The bacterial large ribosomal subunit protein uL23 poses a problem of mixed chemistry. At this site, glutamates lie among basic side chains, small nonpolar patches and exposed loop backbone, so an antibody has to satisfy charges of both signs while fitting closely against the uncharged surface between them.

The target sequence is: MHPLEVLRRPVVTEKSVLMAEEGKYVFQTHPNANKMQIKEAVTQAFEVTVLKVNTLTMPGKRRRSRQRGGWESRSKAWKKAIVTLAPGERIELFESP

The starting antibody Fv is: VH: EVQLVESGGGLIQPGGSLRLSCVVSGFTVSRYNISWIRQAPGKGLEWVSVIDADGKLAYADSVKGRFTISRDSSQNTLYLQMNSLRAEDTAVYYCARWKSAKSAWGQGTLVTVSS VL: DIQMTQSPSPLSASVGDRVTITCQASQDIGTALNWYQQKPGKAPKLLIHDASKLKAGVPSRFSGSGSGTDFTFTISSLQPEDIATYYCQQLYSRHRTFGGGTKVEIK

Backbone model:
């Protein structure tokens, strides 16, 4: 799998921003990416020391039909990765001038 | 170009104090983990202290309570205040920055503690 | 503190020999380990990061392997310019401790 295909986007929520204070960063990754591929991609992209990668396969979110009745639709499943960095290392996900 | 330049070393009596400086260029001192490492004559490398990007500090047990690491972002400078110096603190002191595949070291400054 | 134990120290070898240095951590550090070369009177130079990744511009005769607690650094064919002291360093904790060093000499 090409390294550029491994990391899709950072997951930015109130919870994930708080986790960054503990050196933990959350990404959406390619569903077929394994922990080693994710570690390599983060290390290469951000030039940081990765201690640990935890992955979860997230089910698609259920959506309500807003104007039409019927069954809830489910968005595509995706893989969530929580990447733990060595103490004091950071990834700048929010540009700070 | 990344550079680190140490200064402030010299000859001091036991119990004395010195402040080491590390002037950095090519990066902002407050954005990286920067450490002091020392090497006694003929000995190996010993990690001494770090200040990380979040401002958190750590010290080797051998220097805790006597040495203080700090930085001044306006001068882009890292400091090591060394108090209550002992003969075993005699060493070349390096400042160093780490970023995964990259390390940058200064040339070192010699501190000699001798009566 | 995480203790890093290097062996052998010192090491004598002939030009062209395969040289192997080991480093053992007192706890699991994953792959958070660097290898440095230091020549007399000079600051250490990074050769290998993340246990096995060669820094750009470092000759391919240098390599590293291992994870967890046991790590190996290898020079596949020792050259005269490789005479130096080699150190491992863990990056797992904020206390980024070094191994004791291995001085490599020509026999």
């Amino acid at each position: 799998m090409h390294p550029l295909e491994v990391l899709r986007r950072p997951v930015v929520t109130e919870k994930s921003v708080l986790m960054a204070e503990e050196g933990k960063y959350v990404f959406q990754t390619h569903p077929n990416a394994n922990k080693m591929q994710i570690k390599e991609a983060v290390t290469q992209a951000f030039e940081v020391t990765v201690l640990k990668v935890n992955t979860l396969t997230m089910p698609g979110k259920r959506r309500r039909s807003r104007q039409r009745g019927g069954w809830e639709s489910r968005s595509k499943a995706w893989k969530k990765a929580i990447v733990t960095l060595a103490p004091g290392e950071r990834i700048e996900l929010f540009e700070s001038p | 170009e990344v550079q680190l330049v140490e200064s402030g070393g010299g000859l001091i009596q036991p119990g004395g104090s010195l402040r080491l400086s590390c002037v950095v260029s090519g990066f902002t001192v407050s954005r990286y983990n920067i450490s002091w490492i020392r090497q006694a004559p003929g000995k190996g490398l010993e990690w001494v202290s770090v200040i990380d990007a979040d401002g958190k500090l750590a010290y080797a047990d051998s220097v805790k309570g006597r040495f203080t690491i700090s930085r001044d972002s306006s001068q882009n400078t890292l400091y090591l205040q060394m108090n209550s110096l002992r003969a075993e603190d005699t060493a070349v002191y390096y400042c160093a920055r780490w970023k995964s595949a990259k390390s940058a070291w200064g040339q070192g400054t010699l501190v000699t503690v001798s009566s | 503190d995480i203790q890093m134990t290097q062996s052998p120290s010192p090491l004598s070898a002939s030009v062209g020999d395969r040289v192997t240095i080991t480093c053992q951590a007192s706890q699991d550090i994953g792959t958070a380990l660097n290898w440095y070369q230091q020549k007399p009177g000079k600051a250490p130079k990074l050769l290998i990061h993340d246990a096995s990744k060669l820094k750009a511009g470092v000759p391919s005769r240098f390599s590293g392997s291992g994870s967890g607690t046991d790590f190996t650094f290898t020079i596949s064919s020792l050259q005269p310019e490789d005479i130096a002291t080699y150190y491992c360093q863990q990056l797992y904790s904020r206390h980024r401790t070094f191994g004791g060093g291995t001085k490599v000499e020509i026999k």

Numbering runs sequentially along each chain. Antibody residues are marked heavy or light, and all others belong to the target. Every structure here is a model, and computation rather than experiment decides whether a change strengthens binding, weakens it or leaves it alone.

In the starting model, the heavy chain meets the target's loops around E47 and from P87 to E92. The light chain reaches K39 and E40 on a helix, L51 on a strand, and the loop residues P87 and E89. Each candidate is made from the incumbent, the best design so far, and compared with it.

The first candidate combines heavy K99G and S100N with light A32G and R94T. In CDR-H3, heavy K99 and S100 both rest against E47, and the serine also contacts V48 and hydrogen-bonds to its backbone. Light A32 grazes T49 and L51, while light R94 lies against P87. The candidate ranks far worse, and its position on the target is uncertain. Lost packing and a more flexible CDR-H3 are plausible causes, but the four changes cannot be separated.

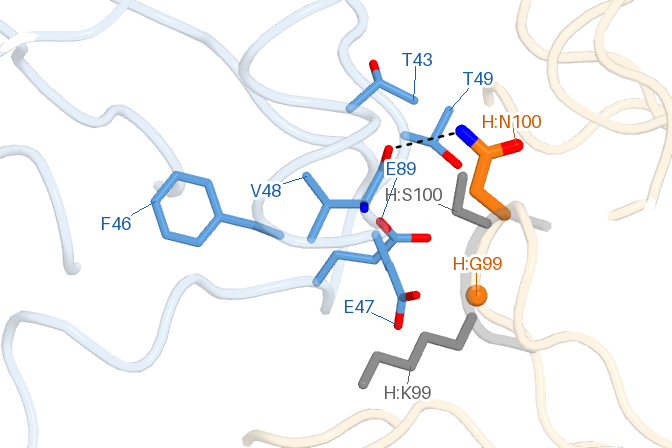
Heavy S100N and K99G are shown near T43, F46 to T49 and E89, with old side chains in gray, new ones in orange and target residues in blue. In every panel, a dashed line is a polar contact in that particular model; the description keeps to bonds found in a majority of the models.

Next come heavy D54S and light T31K, Y92A and S93T. Heavy D54 forms a salt bridge with R90, light T31 hydrogen-bonds to K39, light Y92 covers L51, and light S93 just reaches P87. Predicted affinity is much lower, and no reliable complex emerges. Placing a lysine beside K39 may cause repulsion, on top of removing an ion pair and an aromatic contact.

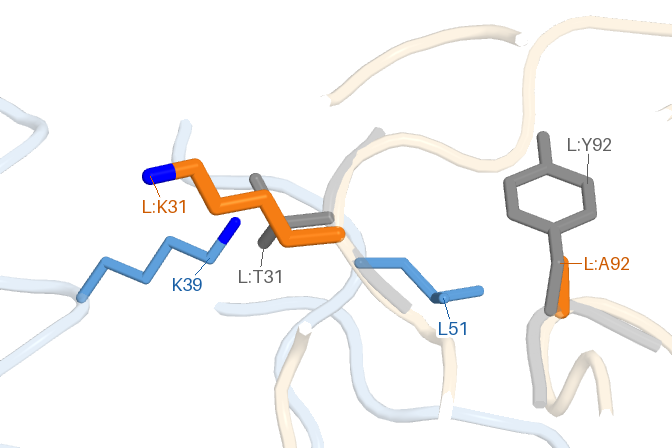
Light Y92A and T31K appear with the target's K39 and L51.

Light A32Y, made alone, enlarges the CDR-L1 alanine that sits at the edge of contact with T49 and L51. It is far inferior by the score. There is no dependable model of the bound variant, but a tyrosine ring probably needs more room than the target leaves here.

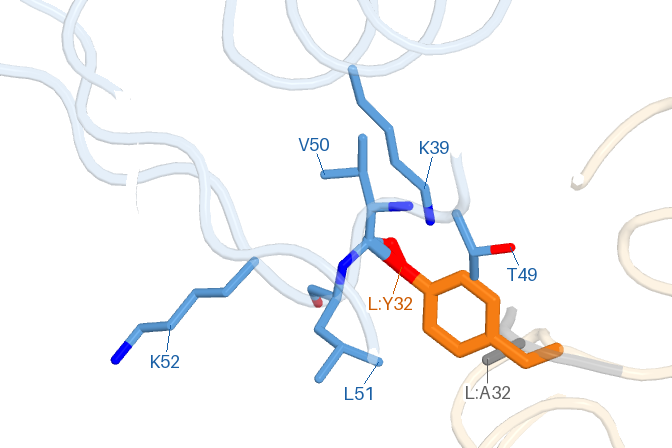
Light A32Y is drawn beside the target's K39 and T49 to K52.

Another candidate joins heavy A53L and S100R to light A32D and Y92E. Heavy A53 leans on R90 and heavy S100 on E47 and V48; light A32 lies near T49 and L51, and light Y92 is against L51. The combination ranks far worse and cannot be placed with confidence. It adds bulk at small residues and brings two carboxylates toward a leucine, either of which could be costly.

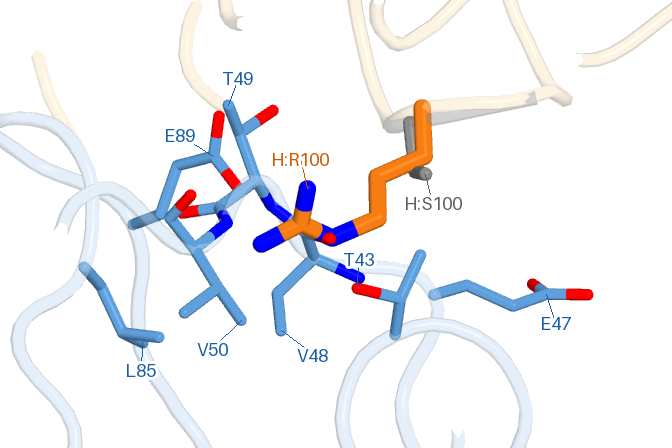
Heavy S100R, laid onto the incumbent's pose, is shown among T43, E47 to V50, L85 and E89.

Light T31I replaces the threonine that hydrogen-bonds to K39 with a similarly branched, nonpolar residue. Predicted affinity is lower, and the binding geometry is unresolved. Isoleucine has no oxygen to offer the lysine's amino group, which likely accounts for the decline.

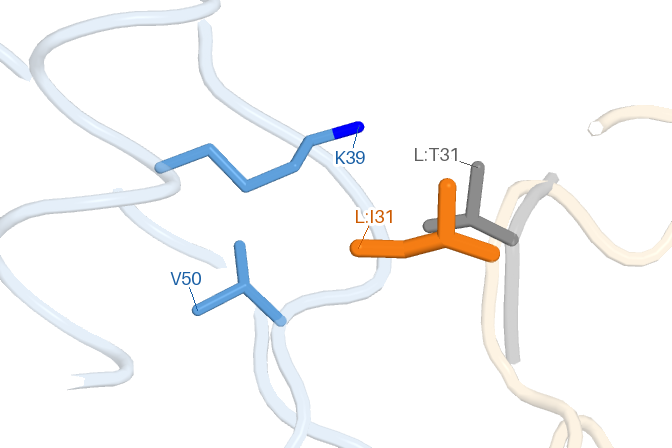
Light T31I is shown with the target's K39 and V50.

Heavy D52S, heavy K99V and light R94K alter residues that lie against G88, E47 and P87, respectively. This candidate ranks about level with the starting design, which stays the incumbent. Each new side chain keeps its predecessor's partner, and heavy V99 also reaches V48. However, heavy D54 loses its salt bridge to R90, and heavy S100 loses both its E47 contact and its bond to the V48 backbone. Gains and losses may roughly cancel.

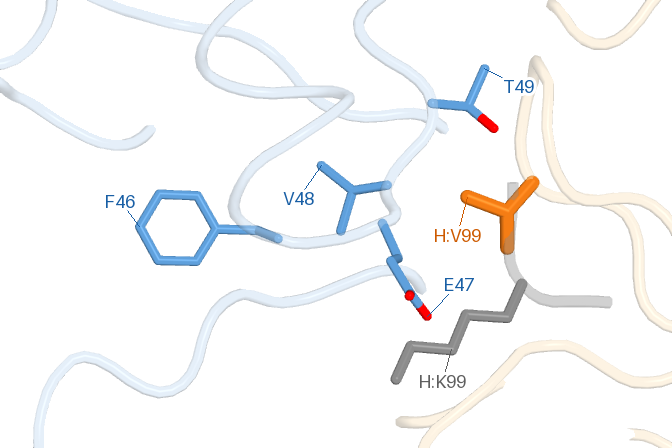
Heavy K99V is seen alongside target residues F46 to T49.

Heavy S100R is now tested by itself, replacing the serine that fits against E47 and V48 and bonds to the V48 backbone. It ranks worse, with no trustworthy bound arrangement. Although arginine could in principle pair with nearby glutamates, a position so close to the target's backbone seems to need a short side chain.

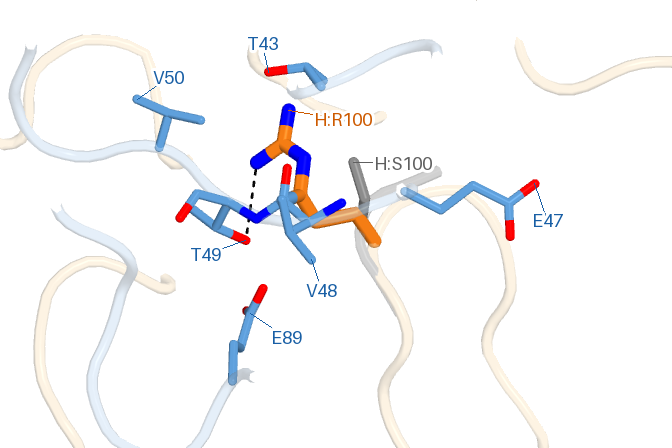
Heavy S100R is drawn with the target's T43, E47 to V50 and E89.

Light A32D also gets a separate test, putting a carboxylate where a methyl group brushes T49 and L51. Predicted affinity falls a long way, and the modelling does not settle on a complex. Aspartate is much smaller than the tyrosine tried earlier, so the cost of stripping water from a charge may add to any crowding.

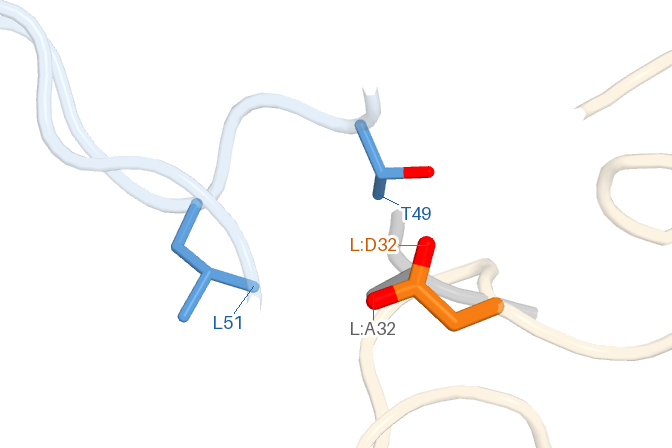
Light A32D appears next to the target's T49 and L51.

Heavy D52H, W98L and K99V come as a group. Heavy D52 contacts G88 and heavy K99 contacts E47, while heavy W98 has no consistent partner on the target. The candidate is superior by the score and becomes the incumbent, carrying all three changes forward.

Neither heavy H52 nor heavy L98 holds a steady target contact, and heavy V99 only skims G88 and E89. The bond from heavy N33 to the P87 backbone disappears, as do the heavy D54 salt bridge to R90 and the heavy S100 contact with E47. These contacts do not explain the gain. One possibility is that the substitutions alter how CDR-H3 is seated.

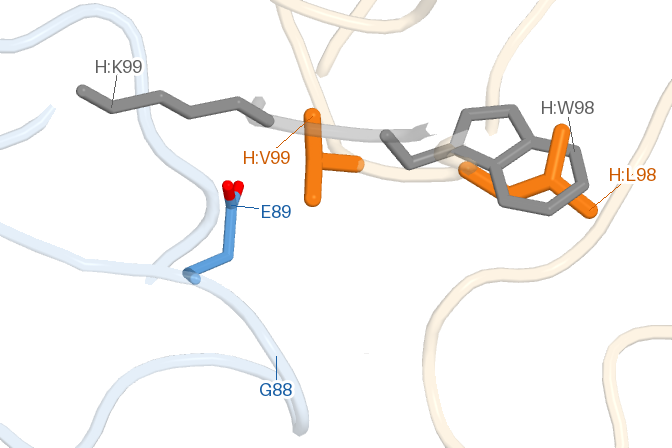
Heavy K99V and W98L are shown with G88 and E89, the old binder laid onto the new pose.

Four light-chain changes follow: T31Q, S93V, R94M and R96D. Light T31 bonds to K39, and the other three gather at P87, with light S93 grazing it, light R94 lying against it and light R96 hydrogen-bonding to its backbone. The result ranks far worse and lacks a credible docked structure. Aspartate cannot replace arginine as a donor to a backbone carbonyl, a reasonable suspect among several.

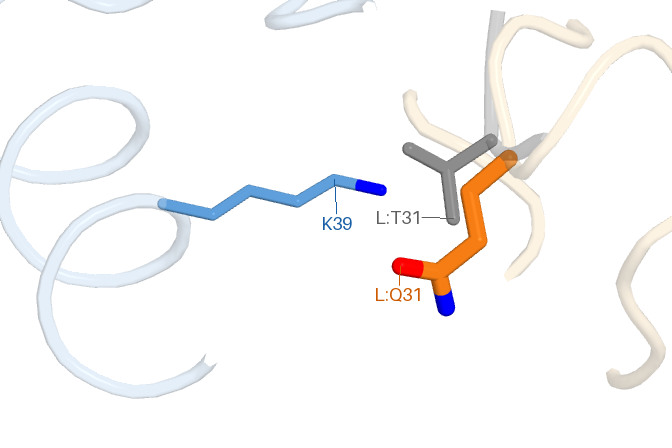
Light T31Q is drawn with the target's K39.

Heavy R31W is combined with light H49R and R94S. Heavy R31 now lies against R90, like charges notwithstanding, and bonds to it through its own backbone. The framework residue light H49 touches E47, and light R94 touches P87. Predicted affinity is far lower, and the placement becomes uncertain. Any relief of repulsion at R90 is apparently outweighed, perhaps by the added bulk or by weaker packing at P87.

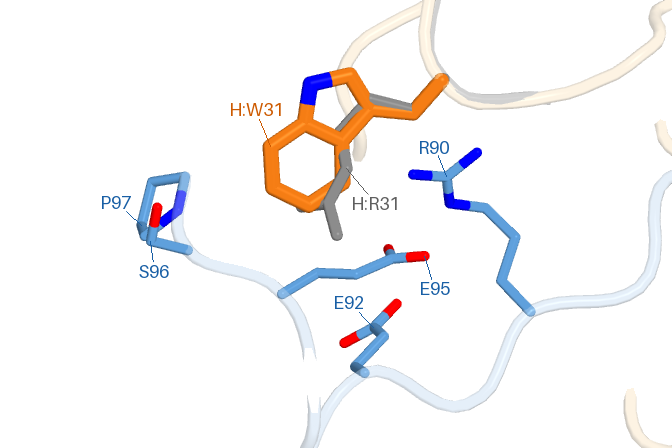
Heavy R31W, laid onto the incumbent's pose, appears with R90, E92 and E95 to P97.

The next set is heavy Y32F and S100E with light D50N and R94A. Heavy Y32 contacts R90, light D50 contacts T43, and light R94 contacts P87. Heavy S100 nestles against V48 and T49, bonding to T49 and, through its backbone, to E89. By the score this set is greatly inferior, and it yields no convincing complex. A glutamate introduced near E47 and E89 may well be repelled, though its effect is not isolated.

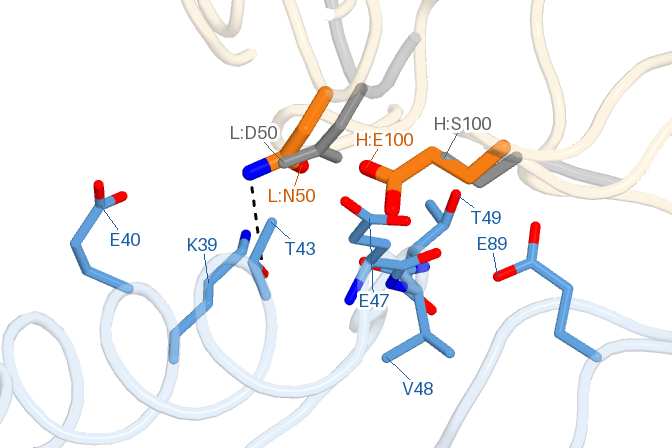
Heavy S100E and light D50N are shown among K39, E40, T43, E47 to T49 and E89.

Heavy S100T adds just a methyl group to that serine, which touches V48 and T49 and bonds to T49 and E89. The candidate ranks worse. Threonine keeps the packing and the backbone bond to E89, but trades the hydrogen bond with T49 for another with E89. The branch probably turns the hydroxyl away from a more favorable partner.

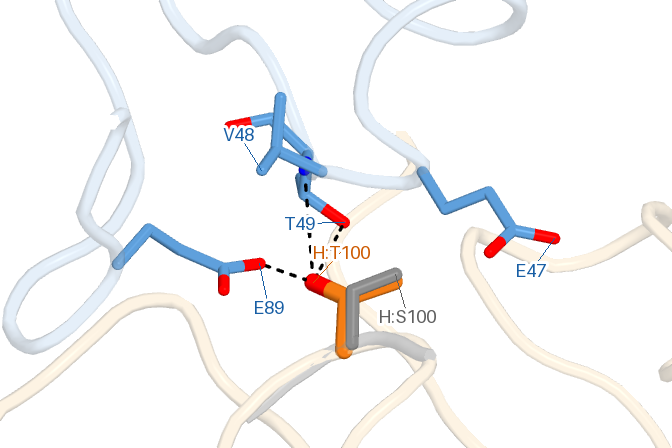
Heavy S100T is seen with the target's E47, V48, T49 and E89.

Light G30L puts a side chain on a CDR-L1 glycine that makes no lasting contact with the target. Predicted affinity is higher, and the change is carried forward in a new incumbent. The leucine settles against L51, so the likely benefit is extra buried nonpolar surface, gained at a position with room for it.

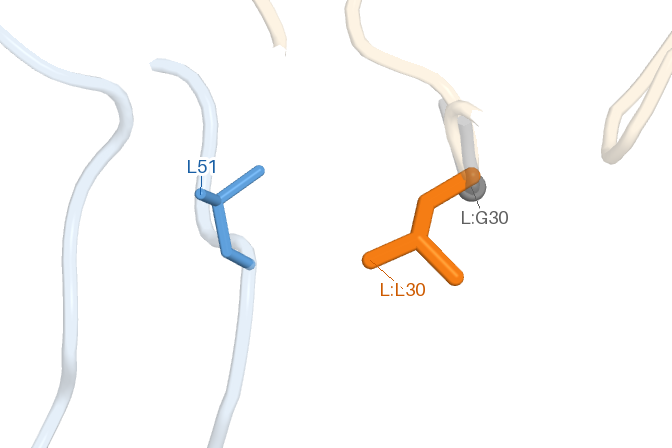
Light G30L is drawn beside the target's L51.

Heavy N33E lengthens and charges a CDR-H1 residue that is only in marginal contact with P87 and G88. The ranking is essentially unchanged, and the asparagine stays. Glutamate lies against G88 but gains no salt bridge, so the closer fit may only offset the cost of bringing a charge there.

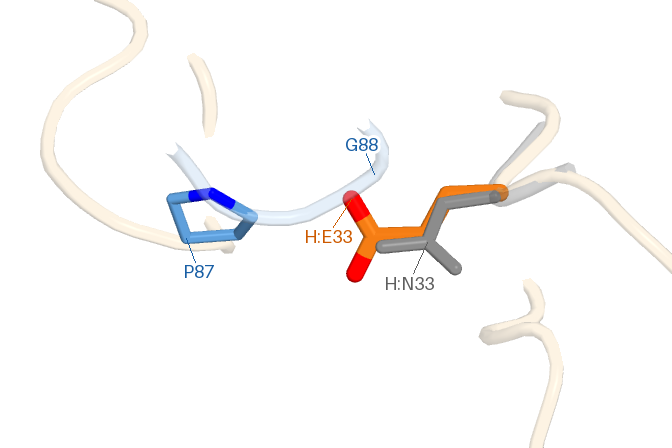
Heavy N33E appears with the target's P87 and G88.

Heavy R31K arrives with light T31D and L91I. Beforehand, heavy R31 lies against R90 and bonds to it, light T31 bonds to K39, and light L91 lightly brushes T49, A86 and P87. This candidate is inferior by the score.

The antibody shifts on the target. Heavy K31 forms salt bridges with E92 and E95, light D31 pairs with K39, and light I91 meets T49. Heavy Y32 leaves R90 for E47 and the F46 backbone, and heavy N33 regains its bond to the P87 backbone, while heavy V99 loses contact with E89 and heavy S100 with V48. Exposed salt bridges often contribute little, and these may not repay the lost CDR-H3 packing.

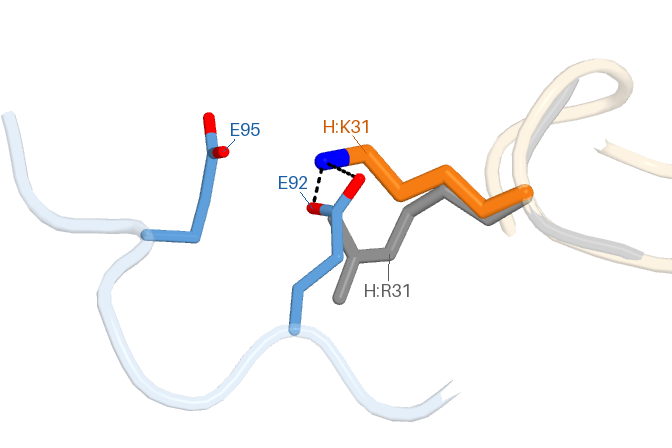
Heavy R31K is shown with E92 and E95, the old binder laid onto the new pose.

Heavy I34M, A58T and K102A are tried together with light T31S. None of the three heavy residues touches the target consistently, and light T31 hydrogen-bonds to K39. The candidate ranks better and takes over as incumbent with all four changes.

Here too the antibody shifts. Light S31 preserves the bond to K39, and heavy A102 now rests on E47, while heavy M34 and T58 have no steady target contact. Heavy Y32 gains packing and a hydrogen bond with E47, heavy N33 bonds to the P87 backbone, and heavy R31 moves away from R90. Fuller engagement of E47 and separation of the two arginines could explain the improvement, but no single change can be credited.

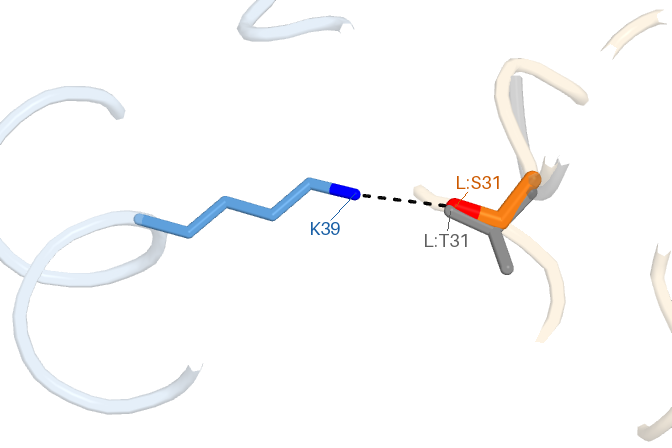
Light T31S is drawn with K39, the old binder laid onto the new pose.

Heavy D54L replaces a CDR-H2 aspartate that sits against G88 and shares a backbone-to-backbone hydrogen bond with it. Predicted affinity is much lower, with no well-defined complex, and the aspartate is retained. Leucine has the same backbone groups, but aspartate often stabilizes tight turns and may hold this loop in the shape that the bond requires.

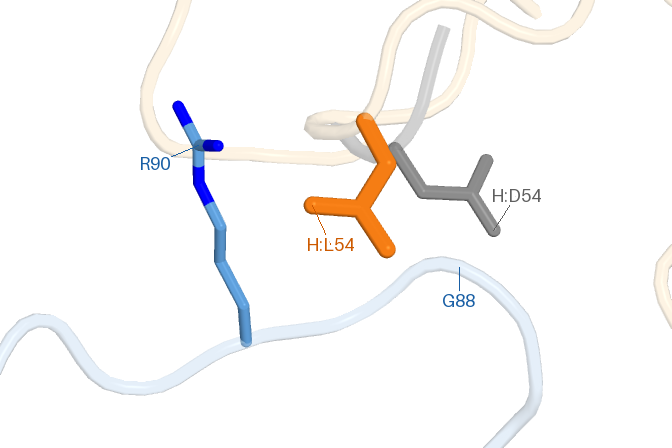
Heavy D54L appears with the target's G88 and R90.

The best design overall carries heavy I34M, D52H, A58T, W98L, K99V and K102A, with light G30L and T31S. It ranks far better than the starting design, and its interface is predicted with confidence.

Its sequence is: VH: EVQLVESGGGLIQPGGSLRLSCVVSGFTVSRYNMSWIRQAPGKGLEWVSVIHADGKLTYADSVKGRFTISRDSSQNTLYLQMNSLRAEDTAVYYCARLVSAASAWGQGTLVTVSS VL: DIQMTQSPSPLSASVGDRVTITCQASQDILSALNWYQQKPGKAPKLLIHDASKLKAGVPSRFSGSGSGTDFTFTISSLQPEDIATYYCQQLYSRHRTFGGGTKVEIK

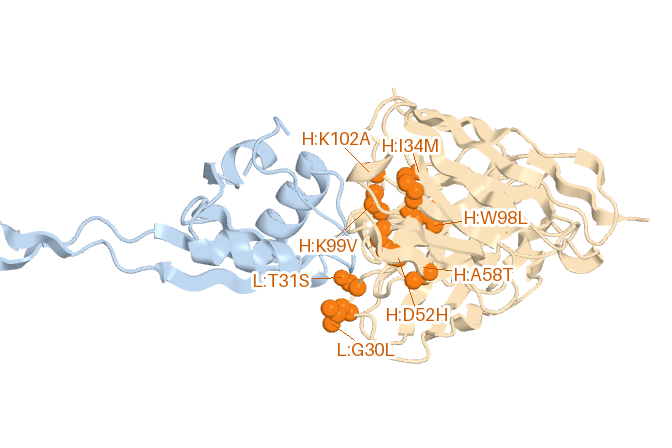
The whole final complex is shown with the target in pale blue, the binder in pale orange and side chains that differ from the start as orange spheres.

The predictions favor a binder that stays small where it approaches T49 and adds nonpolar contact around L51. Serine suits heavy 100, where threonine and arginine each rank worse, and alanine suits light 32, where tyrosine and aspartate each rank far worse. Bulk is better placed at light 30, whose leucine joins light Y92 on L51 and is the only gain traced to a single change. Light L91 adds packing on T49.

Around this center, the models favor specific polar partners. K39 takes a small hydroxyl-bearing residue at light 31 and the carboxylate of light D50. E47 is met by a hydrogen bond from heavy Y32, a salt bridge from heavy R97 and the methyl group of heavy A102. The backbone of P87 and G88 bonds to heavy N33 and to the main chain of heavy A53 and D54, with heavy H52 and light R94 packed alongside, while heavy R31 reaches E92 and E95.

The predictions argue against large or charged residues at light 32 and heavy 100, and against bulky nonpolar replacements at light 31 and heavy 54. Additional salt bridges are no assurance of higher predicted affinity, particularly when packing is lost in exchange.